User: My target is a helix-turn-helix family protein from Lysobacter: MPNLATILKDEIARISRKECRRLVDPLKKQVAAQRQDIASLKRERDSLKREVAALNKALNKPGNKAVAAKPQAESEGRHRFSAAGLRTLRKKLGVSAEEFGKLIGASGQSVYNWEQEKARPRQALLQQIAALRGIGKRQAQKLLEAG

The starting design is an antibody Fv: VH: EVQLQQSGAELVKPGASVKLSCTASGFTITFSFIHWVKQRPEQGLEWIGRIIPQFGDIKYDPKFQGKATITADTSSNTAYLQLSSLTSEDTAVYYCARENDDMYWGQGTTLTVSS VL: DIVLTQSQKFMSTSVGDRVSVTCKASQNISSYLAWYQQKPGQSPKALIYSASNRYSGVPDRFTGSGSGTDFTLTISNVQSEDLAEYFCQQDYSSIYTFGGGTKLEIK

Predicted starting complex, target first:
């Protein structure tokens, strides 16, 4: 027969576990609901990103042909592209190519292609890349967590 | 040189609305968090909300939901705080602040709501 | 909402002393706490981010410490220009909050 001290210790442990579960279970429900909301928001975000990309494509339809035929560096003088500069910036921010793309509204593959000199970003994206030179790793992480 | 220039002091009547401005120079607001903070002597600093202009993402403290409207215009490099249905409790100094890697505060705008 | 409590609203100290301003969070906020200094008639100035990291140009006598719920700003070798109100602020949540402030007087 267990002694009285052992019985009391077991009962105290049982009551403590019950009280801990009572406090934690509502939080677990909240976390599960929040995870479901996050998933829904991610889907909405992706849908909105597709919409923005489609609108940008529609706005640039005549410009795609013109941009392919003409250099644009003269019209924007202070936003010049350097693949080495882009690689340095992404290293400074400490982000993947996909994460970098999320900041400026481009795919990770596009960022990779620009770094490999297989393509050049358009002038609107060059302006955003230039604006990113004013932020650091901590700010980039906060932006990615918010977006 | 980073600067945030806030609009001048306002004296307004109860029930009116006011729109305060915060114009940035030395950086673009595109990838910044632009915050608005209310300060009353006995209430300290109260965070109103913030905007991320690149994403159009706005957050408010629930206390200011319906009272405050935060907007930004990247072409003028300016953020705005609109306060509606003004009461004497809205009398305060209002700061804008830029968050990149650091937090840089504007000079503040004094709003006085008085009959 | 995450409540930040600065239990001492006023503190008085002397030049050369060491003083500690405390901030207690209503929940675990890891190290997502900043400290601000506001001198009379001025805008707030950022001192500390992520609980313990000084911003550039902030004197070494300002030291941030703590994690979880209990945080401290320690000012060693207090100078007369440290006369200010000190605020903690959390960015753990997307909704930021400030502590109530601690006014430091120098005598």
């Amino acid at each position: 027969m267990p002694n009285l001290a052992t019985i009391l210790k077991d009962e105290i442990a049982r009551i403590s576990r019950k009280e801990c579960r009572r406090l934690v279970d509502p939080l677990k429900k909240q976390v599960a609901a929040q995870r479901q909301d996050i998933a829904s928001l991610k889907r909405e975000r992706d849908s909105l990103k597709r919409e923005v990309a489609a609108l940008n494509k529609a706005l640039n339809k005549p410009g795609n042909k013109a941009v392919a035929a003409k250099p644009q560096a003269e019209s924007e003088g202070r936003h010049r592209f350097s693949a080495a500069g882009l690689r340095t910036l992404r290293k400074k921010l400490g982000v993947s190519a996909e994460e970098f793309g999320k900041l400026i509204g481009a795919s990770g593959q596009s960022v990779y292609n620009w770094e490999q000199e297989k393509a050049r970003p358009r002038q609107a994206l060059l302006q955003q890349i230039a604006a990113l030179r004013g932020i650091g790793k901590r700010q980039a992480q906060k932006l990615l967590e918010a977006g | 040189e980073v600067q945030l220039q806030q609009s001048g002091a306002e004296l307004v009547k109860p029930g009116a609305s006011v729109k305060l401005s915060c114009t940035a120079s030395g950086f673009t607001i595109t990838f910044s968090f632009i915050h608005w903070v209310k300060q009353r002597p006995e209430q300290g600093l109260e965070w109103i909300g913030r905007i991320i202009p690149q994403f159009g993402d706005i957050k408010y403290d629930p206390k200011f939901q319906g009272k405050a409207t935060i907007t930004a215009d990247t072409s003028s490099n300016t953020a705005y705080l609109q306060l509606s249905s003004l009461t004497s409790e809205d009398t305060a100094v209002y700061y804008c602040a830029r968050e990149n890697d650091d937090m840089y505060w504007g000079q503040g705008t004094t709003l006085t709501v008085s009959s | 909402d995450i409540v930040l409590t600065q239990s001492q609203k006023f503190m008085s100290t002397s030049v050369g002393d060491r003083v500690s301003v405390t901030c207690k969070a209503s929940q675990n906020i890891s190290s997502y706490l900043a400290w601000y200094q506001q001198k009379p008639g001025q805008s707030p100035k950022a001192l500390i981010y992520s609980a313990s990291n000084r911003y550039s140009g902030v004197p070494d006598r300002f030291t941030g410490s703590g994690s979880g719920t209990d945080f401290t700003l320690t000012i060693s070798n207090v100078q007369s220009e440290d006369l200010a109100e000190y605020f903690c602020q959390q960015d753990y949540s997307s909704i930021y909050t400030f502590g109530g402030g601690t006014k430091l007087e120098i005598k």

How does it sit on the target?

Model: All structures and outcomes here are computed predictions, untested by experiment. Numbering is sequential along each chain.

In CDR-H1, heavy-chain F31 nestles among target L103, Q128, A131, L132, I135 and L143. Heavy-chain F33, I52 and F55 also lean on L143, while CDR-H3 follows the target from I135 to Q139. Target K142 forms salt bridges with heavy-chain E99 and light-chain D91, and a hydrogen bond with light-chain Y96.

User: Would it bind better or worse after heavy-chain Q54L?

Model: Worse, by prediction, so the starting design remains the incumbent. In CDR-H2, Q54 hydrogen-bonds to target Q128 and the backbone of L103. Leucine's side chain can do neither, which may be why this candidate has no reliable pose.

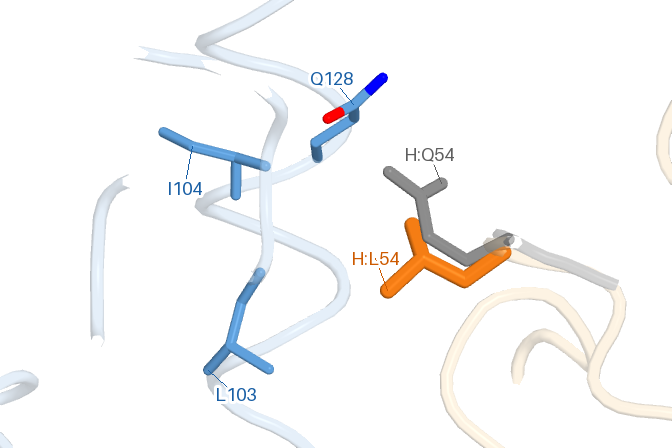
Heavy-chain Q54L, with the old side chain gray, the new one orange, and target L103, I104 and Q128 blue. Throughout, dashed lines are the polar contacts of just the one model drawn; the text counts only contacts that most of the models share.

User: Does the candidate with heavy-chain Q54L, F55L and N100D bind less well than the incumbent?

Model: Yes, it is predicted to, and it is dropped. Besides losing the Q54 amide, it replaces a ring lying against target L103, L143 and G147, and adds a charge where N100 meets target I135. Its placement is uncertain, and the added changes can't be judged separately.

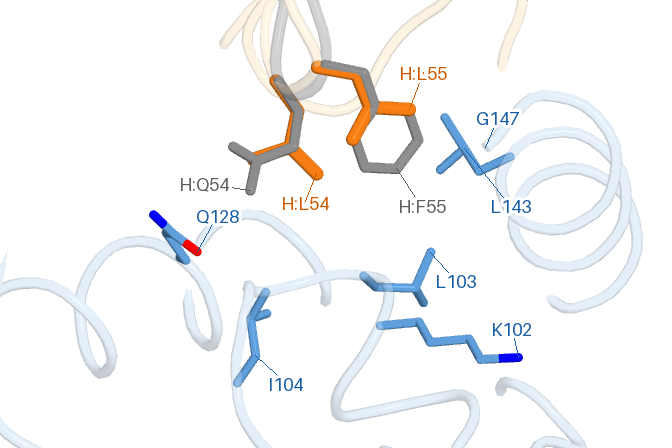
Heavy-chain Q54L and F55L on the earlier pose, near target L103, Q128 and L143.

User: Should light-chain Y55F go into affinity maturation?

Model: It's optional, since predicted binding seems unaffected, and the incumbent stays. This CDR-L2 tyrosine only grazes target R138, and phenylalanine makes no lasting contact, so the hydroxyl appears dispensable.

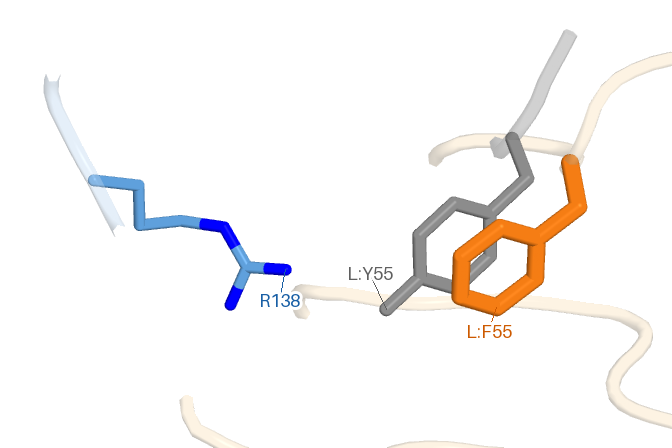
Light-chain Y55F beside target R138.

User: What do heavy-chain F33D, F55S and D101W do to affinity?

Model: They lower predicted affinity and are discarded. Two rings flanking target L143 become small polar groups, and bulky tryptophan replaces an aspartate that hydrogen-bonds to the target backbone at G136 and Q139. No dependable pose emerges, and any of the three could be responsible.

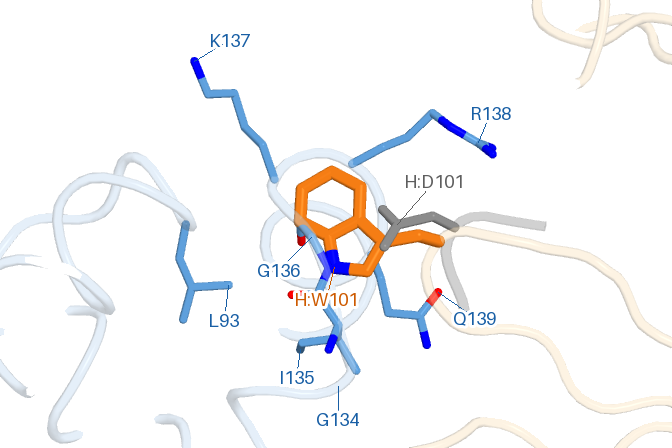
Heavy-chain D101W on the earlier pose, beside target G134 through Q139.

User: Would binding be better or worse after heavy-chain S32V and D57N with light-chain D91G?

Model: Neither; it is expected to be similar, so the incumbent stands. Heavy-chain residue 32 still brushes target Q139, while N57 gains a hydrogen bond to the backbone of target A146. The light-chain salt bridge to target K142 disappears, along with some heavy-chain F55 packing, but heavy-chain D101 gains a salt bridge to target R138. Gains and losses may cancel.

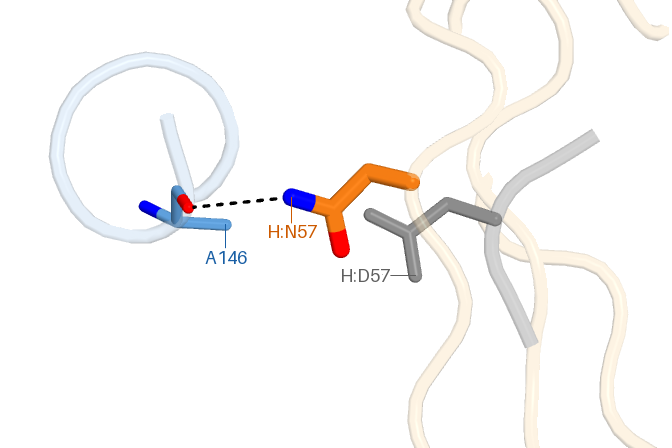
Heavy-chain D57N beside target A146.

User: Does the candidate with heavy-chain T28P and D57E plus light-chain Y32G bind less well?

Model: No, it is predicted to bind far better, and becomes the incumbent. P28 rests against target A131, which threonine only skimmed. E57 hardly reaches target A146, as before, and light-chain position 32 has no stable contact either way. Heavy-chain N100 and D101 gain hydrogen bonds to target G134 and Q139, respectively. Proline may stiffen CDR-H1 in a useful shape, but the credit belongs to the set.

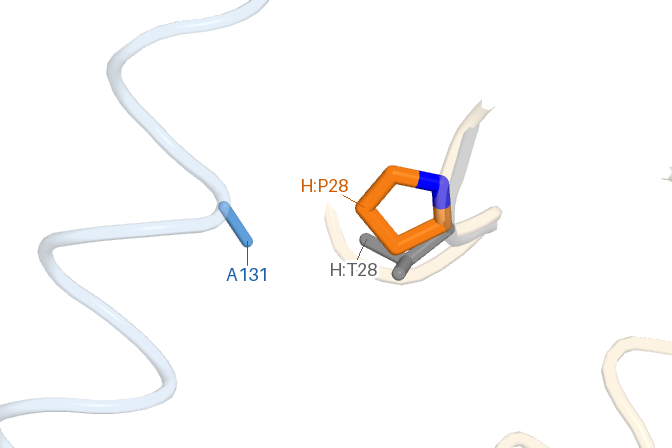
Heavy-chain T28P beside target A131, with the old binder laid onto the new pose.

User: Should heavy-chain E57I be carried forward?

Model: There is no need; modelled binding is about the same, so E57 stays. Glutamate grazes target A146, and isoleucine grazes A146 and G147. Such different side chains faring alike suggests that this edge position contributes little.

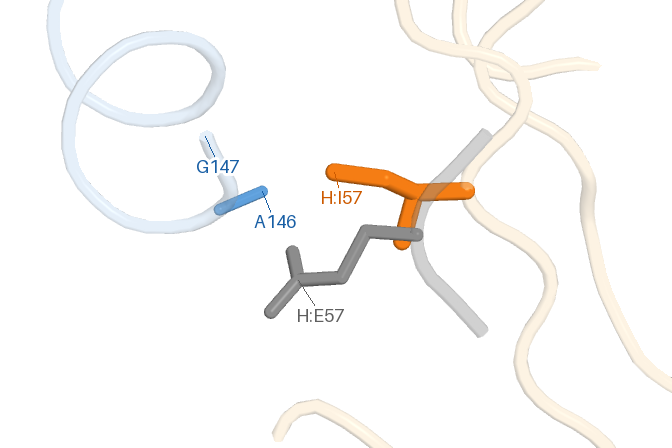
Heavy-chain E57I near target A146 and G147.

User: What does heavy-chain I52V do to affinity?

Model: It raises predicted affinity, giving a new incumbent. Both the previous incumbent's isoleucine and the valine touch target L143 and A146 only lightly. Heavy-chain F33 gains packing against A146, while heavy-chain D101 loses its bond to the target's G136 backbone. The smaller side chain may let its neighbors settle, but the contacts don't clearly explain the gain.

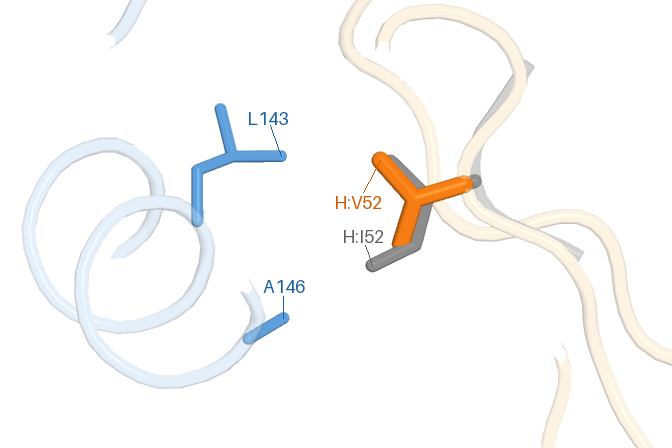
Heavy-chain I52V near target L143 and A146.

User: Would the antibody bind better or worse after heavy-chain F55I, N100S and D101Q?

Model: Far worse, according to the prediction, so none is kept. The candidate can't be placed with confidence. In the incumbent, N100 and D101 hydrogen-bond to the target backbone at G134 and Q139. Such bonds depend on side-chain reach, so altering both may spoil the fit, though the F55 change could also contribute.

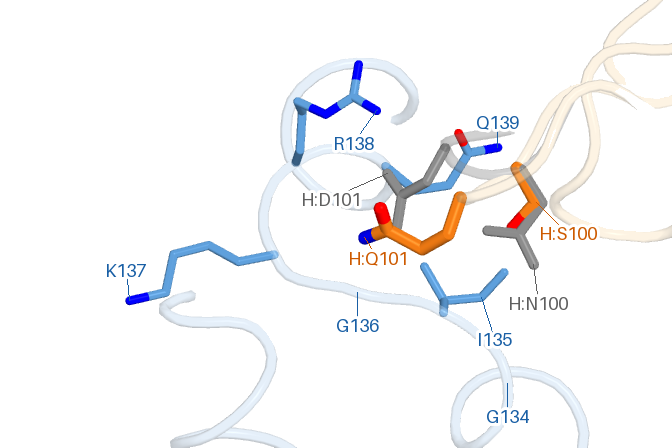
Heavy-chain N100S and D101Q on the earlier pose, along target G134 through Q139.

User: Does the heavy-chain F31E, S32N and E99T candidate bind less well than the incumbent?

Model: Yes, far less well in the model, and it is rejected. It puts a charge where F31 fills a largely hydrophobic patch and removes E99's salt bridge to target K142; S32 merely brushed target Q139. Either of the first two effects could be costly, but there is no trustworthy pose to inspect.

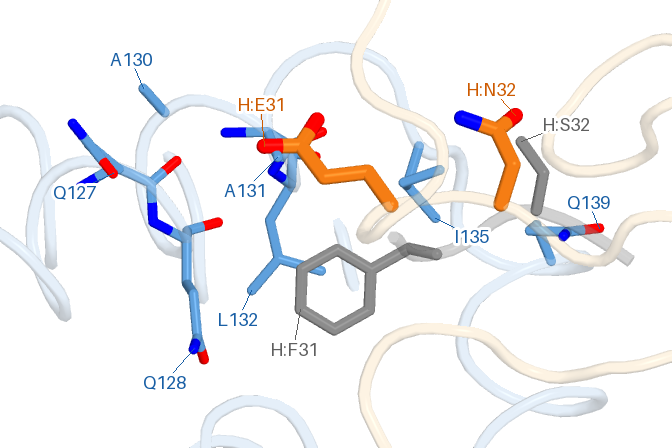
Heavy-chain F31E and S32N on the earlier pose, near target A131, L132, I135 and Q139.

User: Should heavy-chain F55K with light-chain S94Q and I95L go into affinity maturation?

Model: Yes; together they boost predicted binding and give the next incumbent. K55 gives up the ring's packing and just brushes target G147. In CDR-L3, Q94 hydrogen-bonds to the backbone of target E145, where the shorter serine had no regular partner, while position 95 stays disengaged. Heavy-chain T30 and V52 now pack against target A131 and L143, respectively, and heavy-chain N100 bonds to the target's G136 backbone. These gains may outweigh the lost ring and a few lost contacts elsewhere.

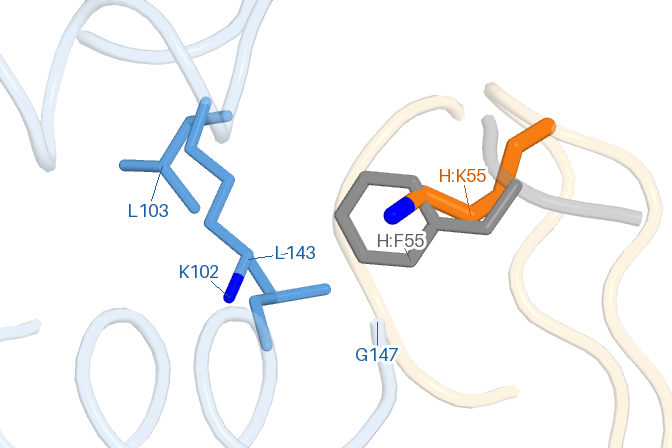
Heavy-chain F55K near target K102, L103, L143 and G147.

User: What does light-chain D91N do to affinity?

Model: It lowers computed affinity, so D91 stays. Asparagine is similar in size but neutral, and the salt bridge to target K142 vanishes, as do some heavy-chain T30 and N100 contacts. The charge probably helps; the earlier D91G came with other changes that may have compensated.

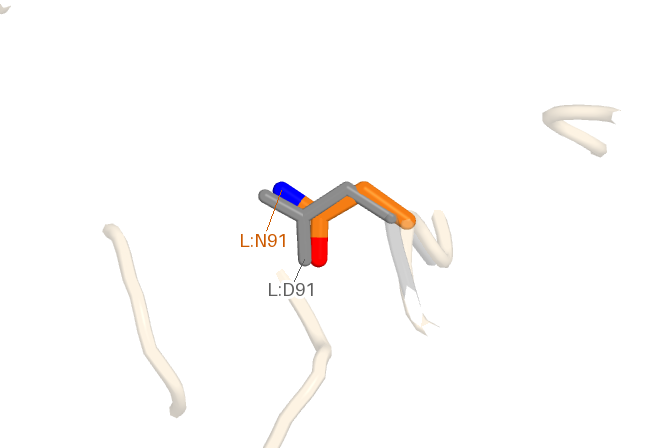
Light-chain D91N, with the old binder laid onto the new pose.

User: Would binding be better or worse with heavy-chain F31H, N100H and D101E?

Model: Far worse, the model suggests, and the incumbent holds. Histidine brings polarity to the patch around target L132 and I135. The other changes enlarge two residues that hydrogen-bond closely to the target backbone between G134 and Q139. Both regions may suffer, though the candidate's arrangement is unresolved.

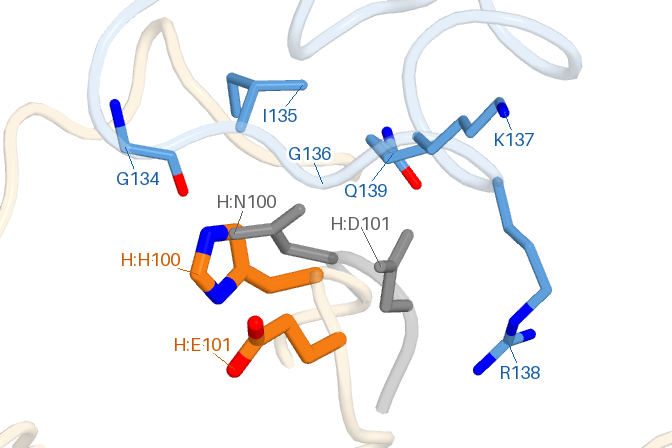
Heavy-chain N100H and D101E on the earlier pose, along target G134 through Q139.

User: Does the heavy-chain F33A, V52N and D101E candidate bind less well?

Model: Yes, its predicted binding is far weaker, so it is set aside. Alanine removes the ring against target K142 and L143, asparagine puts a polar group beside L143, and glutamate lengthens the side chain that grips the target backbone. No convincing pose shows which matters most.

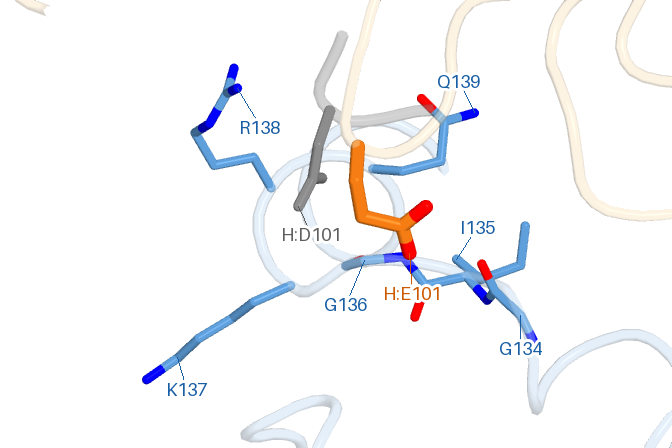
Heavy-chain D101E on the earlier pose, beside target G134 through Q139.

User: Should heavy-chain F31D be carried forward?

Model: No; it is predicted to undermine binding severely. Phenylalanine lies among target Q128, A131, L132, I135 and L143, while the aspartate candidate finds no clear placement. A short, charged side chain probably leaves that patch unfilled and is costly to bury. Made alone, this change shows that the position itself matters.

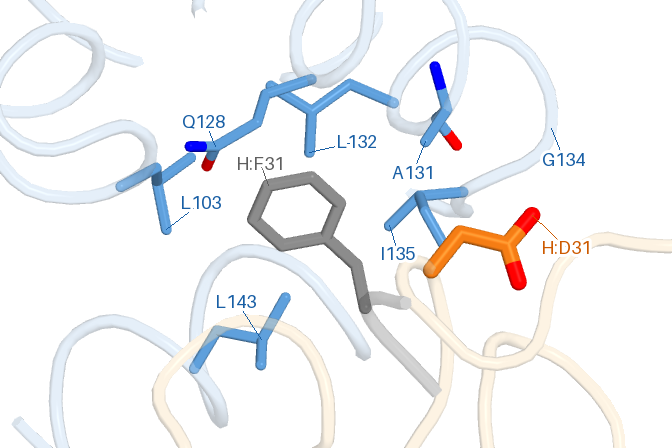
Heavy-chain F31D on the earlier pose, among target Q128, A131, L132, I135 and L143.

User: What does heavy-chain P28F do to affinity?

Model: It lowers expected affinity, so P28 stays. Phenylalanine still meets target A131 and also reaches target P71, so the contacts don't explain the decline. Proline's restraint on the loop may matter more than added surface.

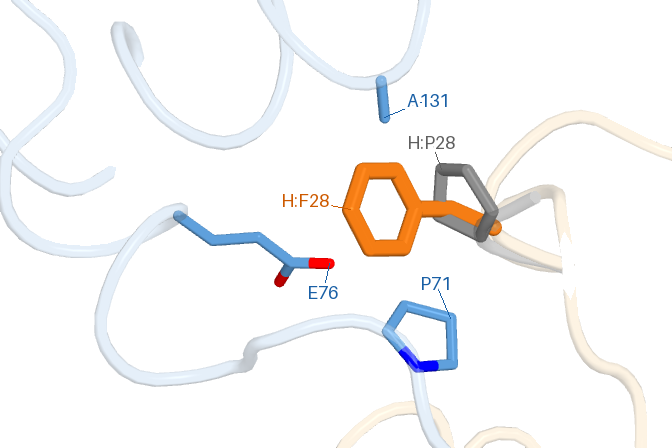
Heavy-chain P28F near target P71, E76 and A131, with the old binder laid onto the new pose.

User: Which design comes out best?

Model: The incumbent carrying heavy-chain T28P, I52V, F55K and D57E with light-chain Y32G, S94Q and I95L. It is predicted to bind far better than the start, with a confidently modelled interface.

Its sequence is: VH: EVQLQQSGAELVKPGASVKLSCTASGFPITFSFIHWVKQRPEQGLEWIGRIVPQKGEIKYDPKFQGKATITADTSSNTAYLQLSSLTSEDTAVYYCARENDDMYWGQGTTLTVSS VL: DIVLTQSQKFMSTSVGDRVSVTCKASQNISSGLAWYQQKPGQSPKALIYSASNRYSGVPDRFTGSGSGTDFTLTISNVQSEDLAEYFCQQDYSQLYTFGGGTKLEIK

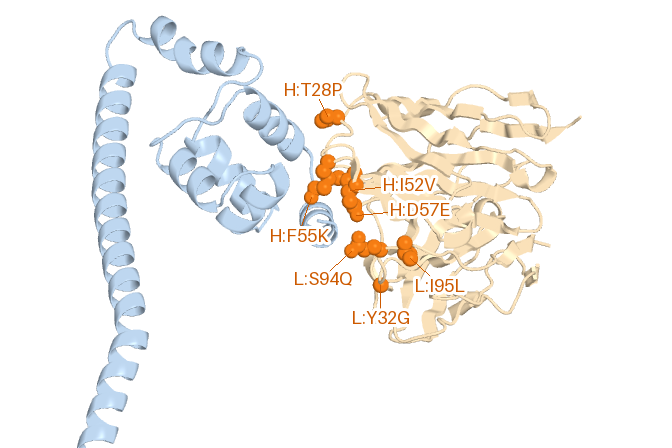
The whole final complex, with the target pale blue, the binder pale orange and side chains that differ from the start as orange spheres.

User: What does this target want from a binder?

Model: The predictions favor a hydrophobic anchor surrounded by well-placed polar groups. On the heavy chain, that means phenylalanine at 31 against target L132, I135 and L143, supported by F33, a compact valine at 52 and proline at 28. Heavy-chain Q54 supplies an amide for target L103 and Q128, while the short, polar heavy-chain N100 and D101 follow the target backbone, although neither was changed alone. Target K142 is best met by acids, heavy-chain E99 and light-chain D91, and light-chain Q94 adds a bond to target E145.

Heavy-chain 57 and light-chain 55 appear tolerant, and heavy-chain 55 need not be aromatic. The predictions argue against an acid at heavy-chain 31, leucine at heavy-chain 54, phenylalanine at heavy-chain 28, and neutralizing light-chain D91 alone. Every combination that replaces heavy-chain D101 also fares worse.